# Fitting a nanobody to a YlbF family regulator

A lone phenylalanine stands among the leucines and polar residues of a largely helical site on the target, a YlbF family regulator from Phycisphaerae. All structures and binding outcomes here are computer predictions, not measurements.

Target: MPVDTQQILSEAEKLGQLVATHPAVARFKDAQKAVAGDPEAGRLLQEFDRTLDALGRQEQAGMPVTDAQRMQLESLQTRISSHLKIKALNLAQVEFVDILRKVTQTIQAQVQGTGGGAAQPAPAPASKILM

Starting nanobody: EVQLVESGGGLVQPGGSLRLSCAASGFLSEFRIMSWVRQAPGKGLEWIGRINFLGDTDYNPSLKSLVTISRDNSKNTLYLQMNSLRAEDTATYYCARDKSNYLPGLDDLDGLDYWGQGTTVTVSS

Backbone model:
């Protein structure tokens, strides 16, 4: 007997509530709050992102990244790697994503039975258009 | 220009081991999250794992016991070590760069914005 979509969504909500009780989710939420409450962490991550994006655009435009610019990125990287709250967030996010991945794979295994997904074309090689 | 070139593929016997390399040319690969992805003949893409600039790794649970990702920033090279290979591991293997610079995204494949052309591994007697 076929089940309707609303019944599926009801079961998904129950699954989501169960997932929310996993200790990895609590650690992820706590780590997010810790970083959000630390202005230095926020500035550091934003500056790293902006610098990396700007230098990526520079290189894409045919202008080599200088040694001084590379040293700037390395300095930011060192500060990020030594920031305890940022490290905790990264580890917690990896654990959180891993839980979601396992849940998704479990659902897919039940839907596919013995497997057999459709082929996908390979993506195009790296492009100059990005950024 | 960012270019990713995989190498080290070839024919290997079941039970064997193989190390794939991904040579990154172009700035910033050592500051990026990098992934390995594979595609078996006639199948969809299967994400293998990723590594960030700190060396933290994250793996597909179905492959975690078989693979190890590492990187050597002095050579601007990403590695995929595969052990105990089976015929089902026959695939084209790709390295790819993530849009996310530090924290992993929630979707393993959608964040990958630069891809190599791939290297083919065949596991056969």
């Amino acid at each position: 007997m076929p089940v309707d979509t609303q019944q599926i969504l009801s079961e998904a909500e129950k699954l989501g509530q169960l997932v929310a009780t996993h200790p990895a989710v609590a650690r992820f939420k706590d780590a997010q709050k810790a970083v959000a409450g630390d202005p230095e962490a926020g500035r550091l991550l934003q500056e790293f992102d902006r610098t990396l994006d700007a230098l990526g655009r520079q290189e894409q435009a045919g202008m080599p990244v200088t040694d001084a610019q590379r040293m700037q990125l390395e300095s930011l990287q060192t500060r990020i790697s030594s920031h305890l709250k940022i490290k905790a967030l990264n580890l917690a996010q990896v654990e959180f994503v891993d839980i979601l991945r396992k849940v998704t794979q479990t659902i897919q295994a039940q839907v596919q039975g013995t497997g057999g997904g459709a082929a996908q074309p390979a993506p195009a090689p790296a492009s100059k258009i990005l950024m | 220009e960012v270019q990713l070139v995989e190498s080290g593929g070839g024919l290997v016997q079941p039970g064997g081991s193989l190390r794939l390399s991904c040579a990154a040319s172009g700035f910033l690969s050592e500051f990026r999250i990098m992934s390995w992805v594979r595609q078996a003949p006639g199948k969809g893409l299967e994400w293998i794992g990723r590594i960030n600039f700190l060396g933290d790794t994250d793996y597909n649970p179905s492959l975690k016991s078989l693979v190890t990702i590492s990187r050597d920033n002095s050579k601007n090279t990403l590695y995929l070590q595969m052990n105990s290979l089976r015929a089902e591991d026959t695939a084209t293997y790709y390295c790819a760069r993530d849009k996310s610079n530090y924290l992993p995204g929630l979707d393993d494949l959608d964040g990958l914005d630069y891809w190599g052309q791939g290297t083919t591994v065949t596991v056969s007697s």

Numbering is sequential along each chain, not by antibody convention. Each trial mutates the template, meaning the best binder so far.

## Trial 1

Q: Do leucine 28 to proline and asparagine 52 to aspartate improve or worsen binding?

A: They improve predicted binding. In CDR1, Pro28 keeps target Leu55 and trades Leu52 and Gly56 for Val65, while binder Asp52 finds no lasting partner. Proline may stiffen the loop, but neither mutation is tested alone. Both enter the template.

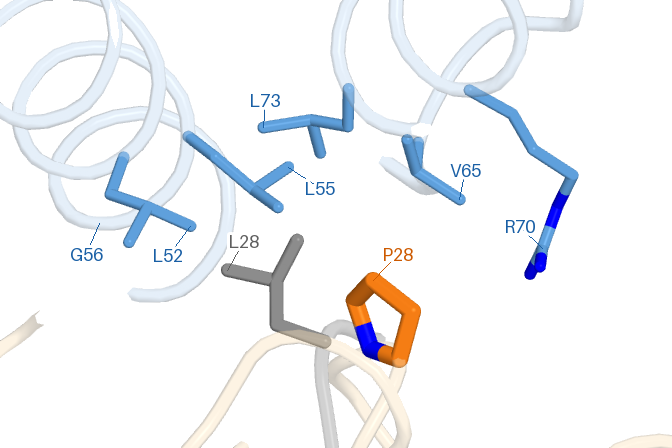
Leucine 28 to proline, old side chain gray and new orange, with target Leu52, Leu55 and Val65 in blue. Here and below, any dashes link polar atoms that lie close in one sampled model; the text counts only contacts that most of the models share.

## Trial 2

Q: Suppose proline 28 to serine, phenylalanine 31 to leucine, tyrosine 102 to lysine and leucine 106 to phenylalanine are present. Is the binder poorer?

A: Yes, far poorer by prediction. In the template, Phe31 rests on target Leu73, Glu74 and Gln77, and Tyr102 on target Leu45, Phe48 and Asp49. Removing those rings may be costly, but the variant cannot be placed reliably. The template stays.

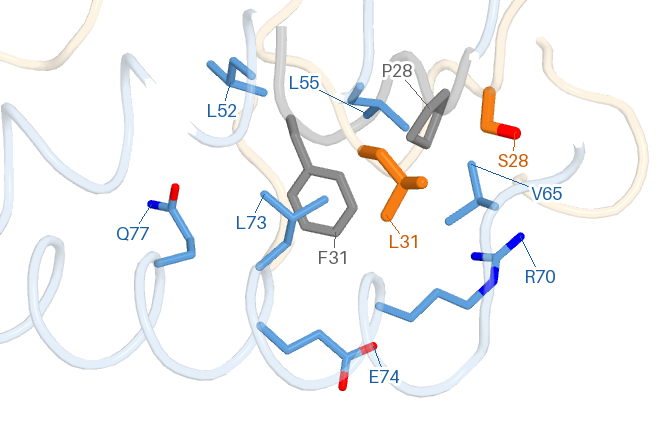
Phenylalanine 31 to leucine and proline 28 to serine, with target Leu55, Leu73 and Gln77.

## Trial 3

Q: What is the impact of aspartate 56 to leucine, tyrosine 102 to phenylalanine, leucine 103 to phenylalanine and glycine 105 to serine?

A: Positive, according to the prediction. Binder Asp56 only grazes target Lys87, whereas Leu56 lies against target Asn90, Leu91 and Val94, plausibly burying nonpolar surface. In CDR3, Phe102 meets target Leu45, Ile86 and Asn90, Phe103 keeps target Leu89 and Gln93, and Ser105 has no regular partner. All four carry forward.

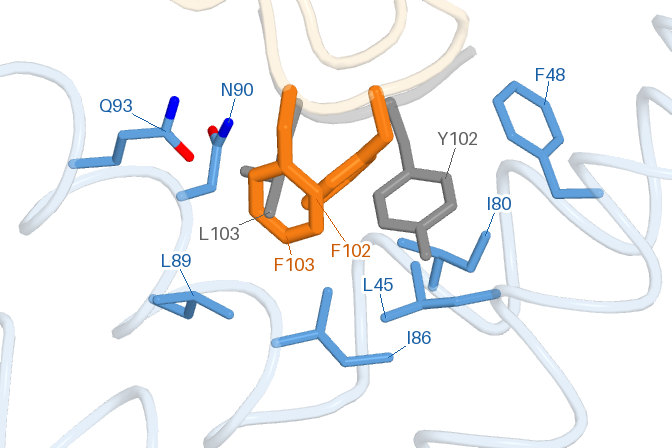
Tyrosine 102 and leucine 103 to phenylalanine, with target Leu45, Ile86, Leu89 and Gln93.

## Trial 4

Q: Do serine 29 to phenylalanine and leucine 56 to aspartate make the association less stable?

A: Yes, the modelled association weakens. Binder position 29 makes no lasting contact either way, while Asp56 gives up leucine's hold on target Asn90, Leu91 and Val94. This partly nonpolar patch probably suits a carboxylate poorly. Neither mutation is kept.

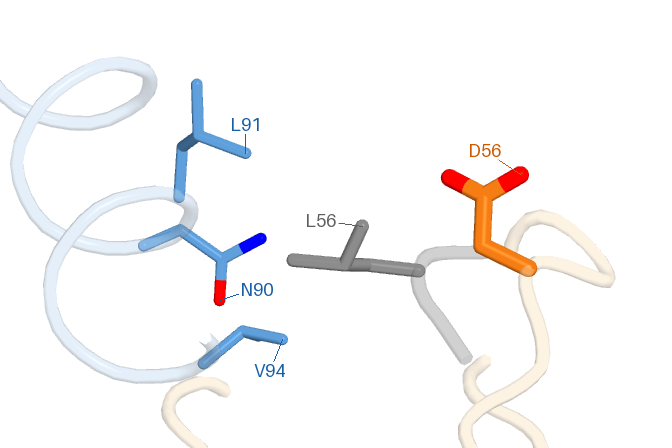
Leucine 56 to aspartate, with target Asn90, Leu91 and Val94.

## Trial 5

Q: Do phenylalanine 27 to arginine and tyrosine 59 to aspartate improve or worsen binding?

A: They greatly worsen predicted binding. Arg27 forms a salt bridge with target Asp53, but the nanobody sits differently. Both original rings only brush the target, so their contacts do not explain the drop. The template stays.

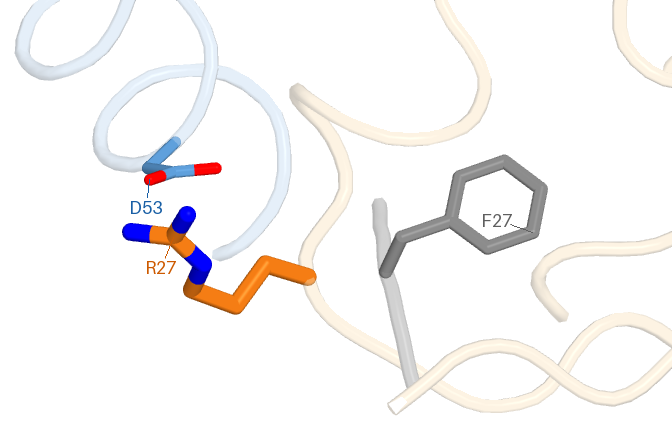
Phenylalanine 27 to arginine, with target Asp53 and the template overlaid on the variant's pose.

## Trial 6

Q: With phenylalanine 31 to leucine, leucine 56 to glutamine, aspartate 58 to methionine and tyrosine 59 to glutamine, is the binder poorer?

A: Yes, it is predicted to be much poorer. Leu31 no longer reaches target Glu74, Gln56 swaps nonpolar packing for a hydrogen bond to target Asn90, and uncharged Met58 loses the salt bridge to target Arg101. Any of these could contribute. All four mutations are dropped.

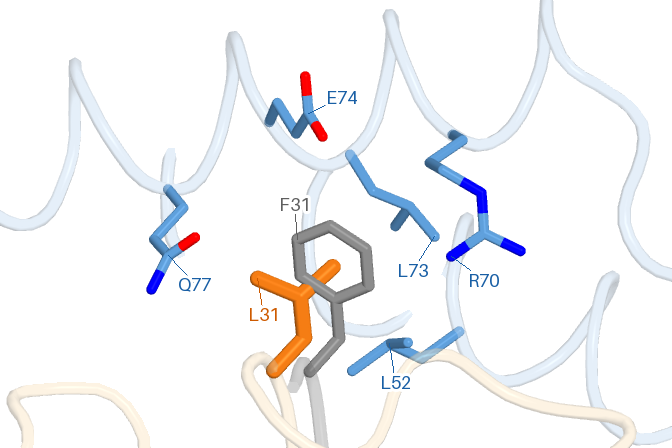
Phenylalanine 31 to leucine, with target Leu73, Glu74 and Gln77.

## Trial 7

Q: What is the impact of phenylalanine 27 to arginine, proline 28 to tryptophan, phenylalanine 31 to valine and phenylalanine 53 to isoleucine?

A: Strongly negative, as computed. The binder shifts: Arg27 again pairs with target Asp53, and Trp28 spreads over target Leu52, Leu55, Gly56 and Glu59. Val31, however, leaves the patch around target Leu73, and Ile53 loses target Ile80. The gains apparently cannot compensate, and the template stays.

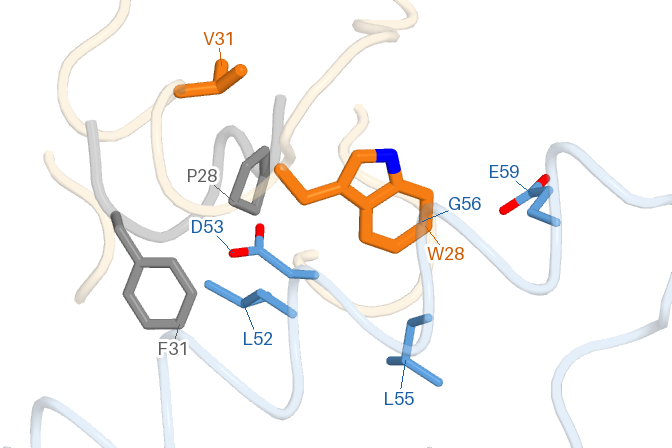
Proline 28 to tryptophan and phenylalanine 31 to valine, with target Leu52, Leu55 and Glu59 and the template overlaid on the variant's pose.

## Trial 8

Q: Do glycine 26 to alanine, phenylalanine 53 to tyrosine, phenylalanine 102 to tryptophan and leucine 106 to isoleucine destabilize the association?

A: Yes, predicted stability falls. Target Asn90 gains a hydrogen bond from binder Tyr53 but loses that from Asp52. Trp102 exchanges target Ile86 and Asn90 for Phe48, while binder positions 26 and 106 behave as before. The larger side chains at 53 and 102 may fit less well. Nothing carries forward.

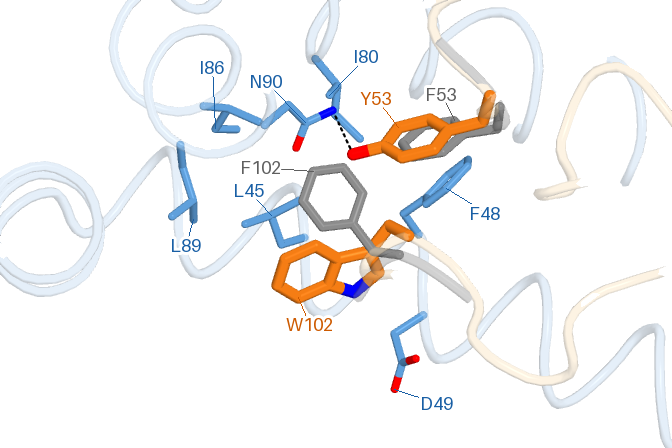
Phenylalanine 53 to tyrosine and phenylalanine 102 to tryptophan, with target Phe48, Ile86 and Asn90.

## Trial 9

Q: Do phenylalanine 53 to serine and leucine 56 to aspartate improve or worsen binding?

A: They worsen modelled binding. Ser53 retains the backbone hydrogen bond to target Gln77 but leaves Phe48 and Ile80, and binder Asp56 again disengages. Since Asp56 also accompanies a decline in trial 4, serine's share is uncertain. The template stays.

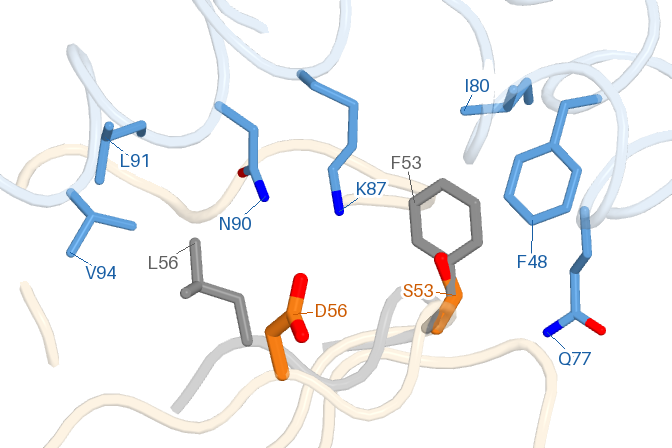
Phenylalanine 53 to serine and leucine 56 to aspartate, with target Phe48, Ile80 and Val94.

## Trial 10

Q: Suppose leucine 54 to serine and aspartate 113 to methionine are present. Is the binder poorer?

A: No, it is predicted to be about as good. Ser54 loses leucine's packing against target Ile80 and Ser81, and Met113 has no stable contact. A new salt bridge between binder Arg32 and target Glu59 may offset the loss. Neither mutation is kept.

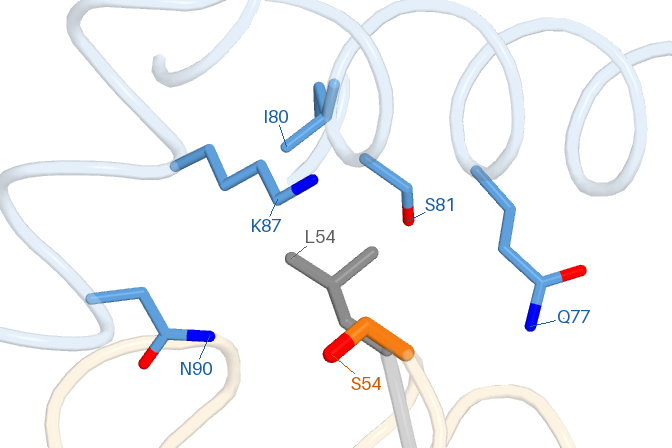
Leucine 54 to serine, with target Ile80, Ser81 and Asn90.

## Trial 11

Q: How would you describe the impact of isoleucine 33 to alanine and phenylalanine 53 to valine?

A: Positive, the prediction suggests. Val53 loses target Ile80 but, unlike serine, still touches Phe48, and it keeps the backbone hydrogen bond to Gln77. Binder Phe102 now also reaches target Phe48, perhaps using the freed space. Position 33 has no persistent contact before or after, but could act indirectly. Both mutations join the template.

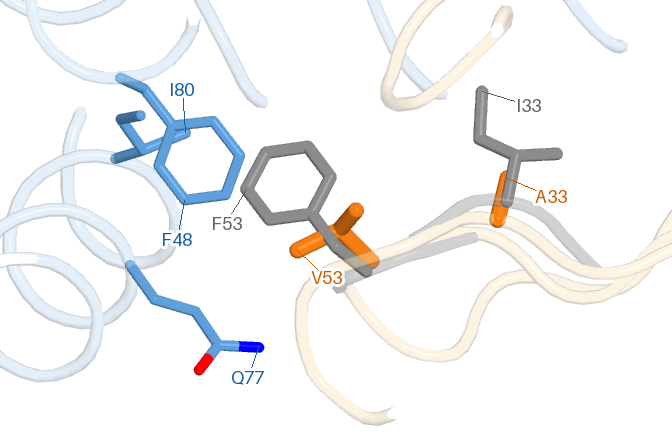
Phenylalanine 53 to valine and isoleucine 33 to alanine, with target Phe48, Gln77 and Ile80.

## Trial 12

Q: Do phenylalanine 31 to arginine, phenylalanine 102 to tyrosine, proline 104 to tyrosine and tyrosine 114 to aspartate make the association less stable?

A: Yes, far less stable as modelled. The binder moves, with Arg31 pairing with target Glu59 and leaving Arg70, Glu74 and Gln77. Tyr102 loses target Leu45, Phe48 and Ile80, and Tyr104 loses target Val94 and Val97. Lost nonpolar packing is a likely cause. The template stays.

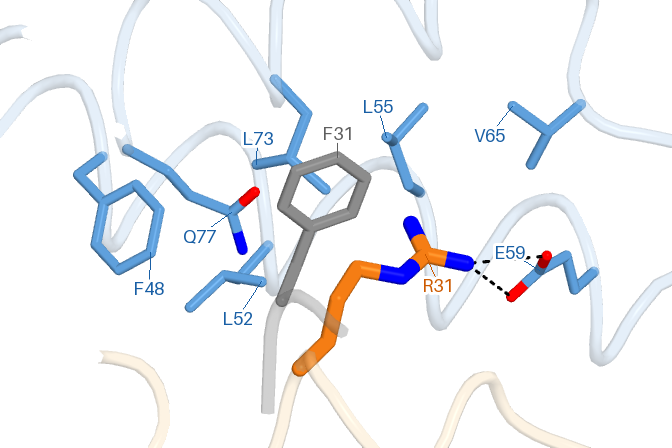
Phenylalanine 31 to arginine, with target Glu59, Leu73 and Gln77.

## Trial 13

Q: Do phenylalanine 103 to histidine and proline 104 to alanine improve or worsen binding?

A: They worsen computed binding. Phe103 touches target Leu45, Leu89, Asn90 and Gln93, whereas the smaller, more polar histidine keeps only Gln93. Ala104 preserves most of proline's contacts but may loosen the loop. Both are dropped.

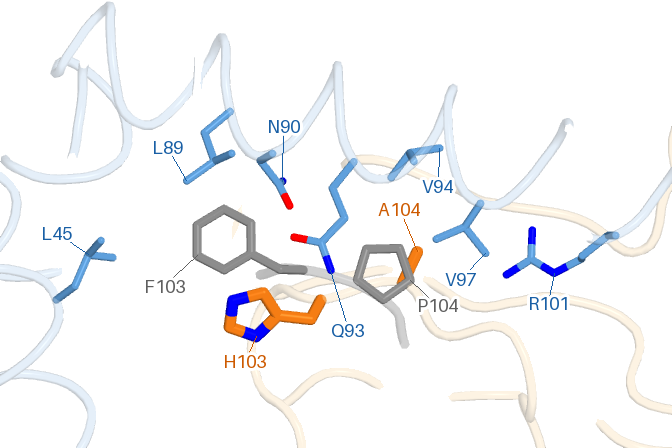
Proline 104 to alanine and phenylalanine 103 to histidine, with target Leu89, Gln93 and Val97.

## Trial 14

Q: With proline 28 to leucine, valine 53 to serine, leucine 54 to glutamate and phenylalanine 102 to tryptophan, is the binder poorer?

A: Yes, it is expected to be poorer. Leu28 regains target Leu52 and Gly56, but Ser53 loses target Phe48, Glu54 loses target Ile80, and Trp102 loses target Leu45. Hydrogen bonds to target Gln77 and Ser81 seem insufficient compensation. The template stays.

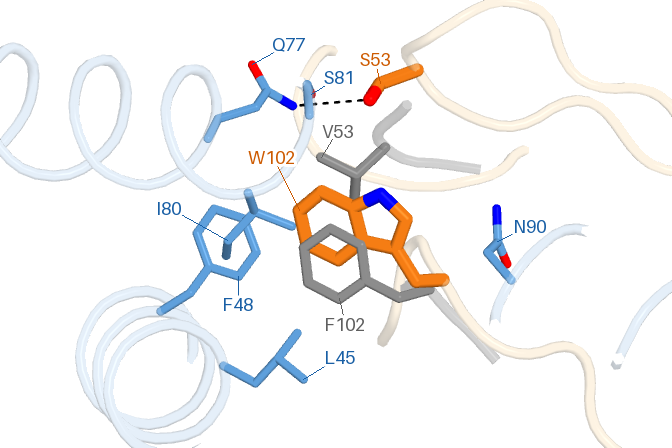
Phenylalanine 102 to tryptophan and valine 53 to serine, with target Leu45, Phe48 and Gln77.

## Trial 15

Q: What is the impact of leucine 54 to tyrosine and lysine 99 to tryptophan?

A: Strongly negative, by prediction. Template Leu54 nestles against target Ile80, Ser81 and Asn90, while binder Lys99 has no regular target partner. Added bulk might crowd the interface or disturb CDR3, but no trustworthy pose emerges to show this. Neither is kept.

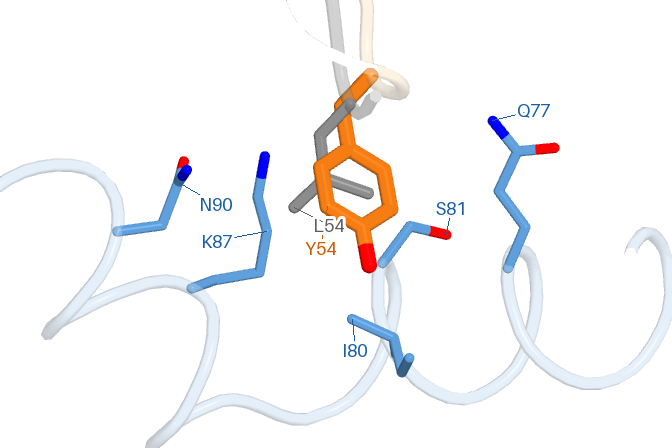
Leucine 54 to tyrosine, overlaid on the template's pose, with target Ile80, Ser81 and Asn90.

## What this target wants

The best design comes from trial 11, includes the mutations of trials 1 and 3, and is predicted to bind far better than the start, with a confidently modelled interface.

Final nanobody: EVQLVESGGGLVQPGGSLRLSCAASGFPSEFRAMSWVRQAPGKGLEWIGRIDVLGLTDYNPSLKSLVTISRDNSKNTLYLQMNSLRAEDTATYYCARDKSNFFPSLDDLDGLDYWGQGTTVTVSS

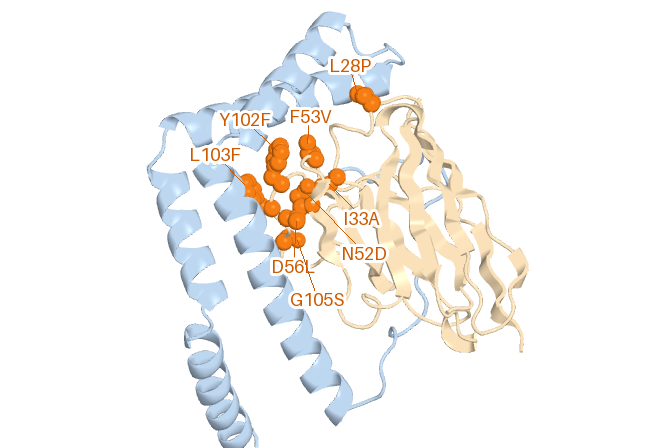
The final complex, target pale blue and binder pale orange, with mutated side chains as orange spheres.

The predictions favor nonpolar side chains of suitable size along the helices, although no mutation is tested alone. Binder Phe31 covers target Leu73, Phe102 and Phe103 together cover target Leu45, Phe48 and Leu89, and Pro104 meets target Val94 and Val97. In CDR2, they favor compact Val53 beside target Phe48 and Leu56 against target Leu91 and Val94. Position 54 appears to accept leucine or serine.

Around this core, the favored design pairs binder Glu30 with target Arg70, binder Arg32 and Arg97 with target Glu59, and binder Asp58 and Asp108 with target Arg101.

The predictions argue against replacing Phe31, against polar residues at 53, 56 or 103, and against tryptophan at 102 or arginine at 27. A new salt bridge is no assurance of better predicted binding when the nanobody moves to make it.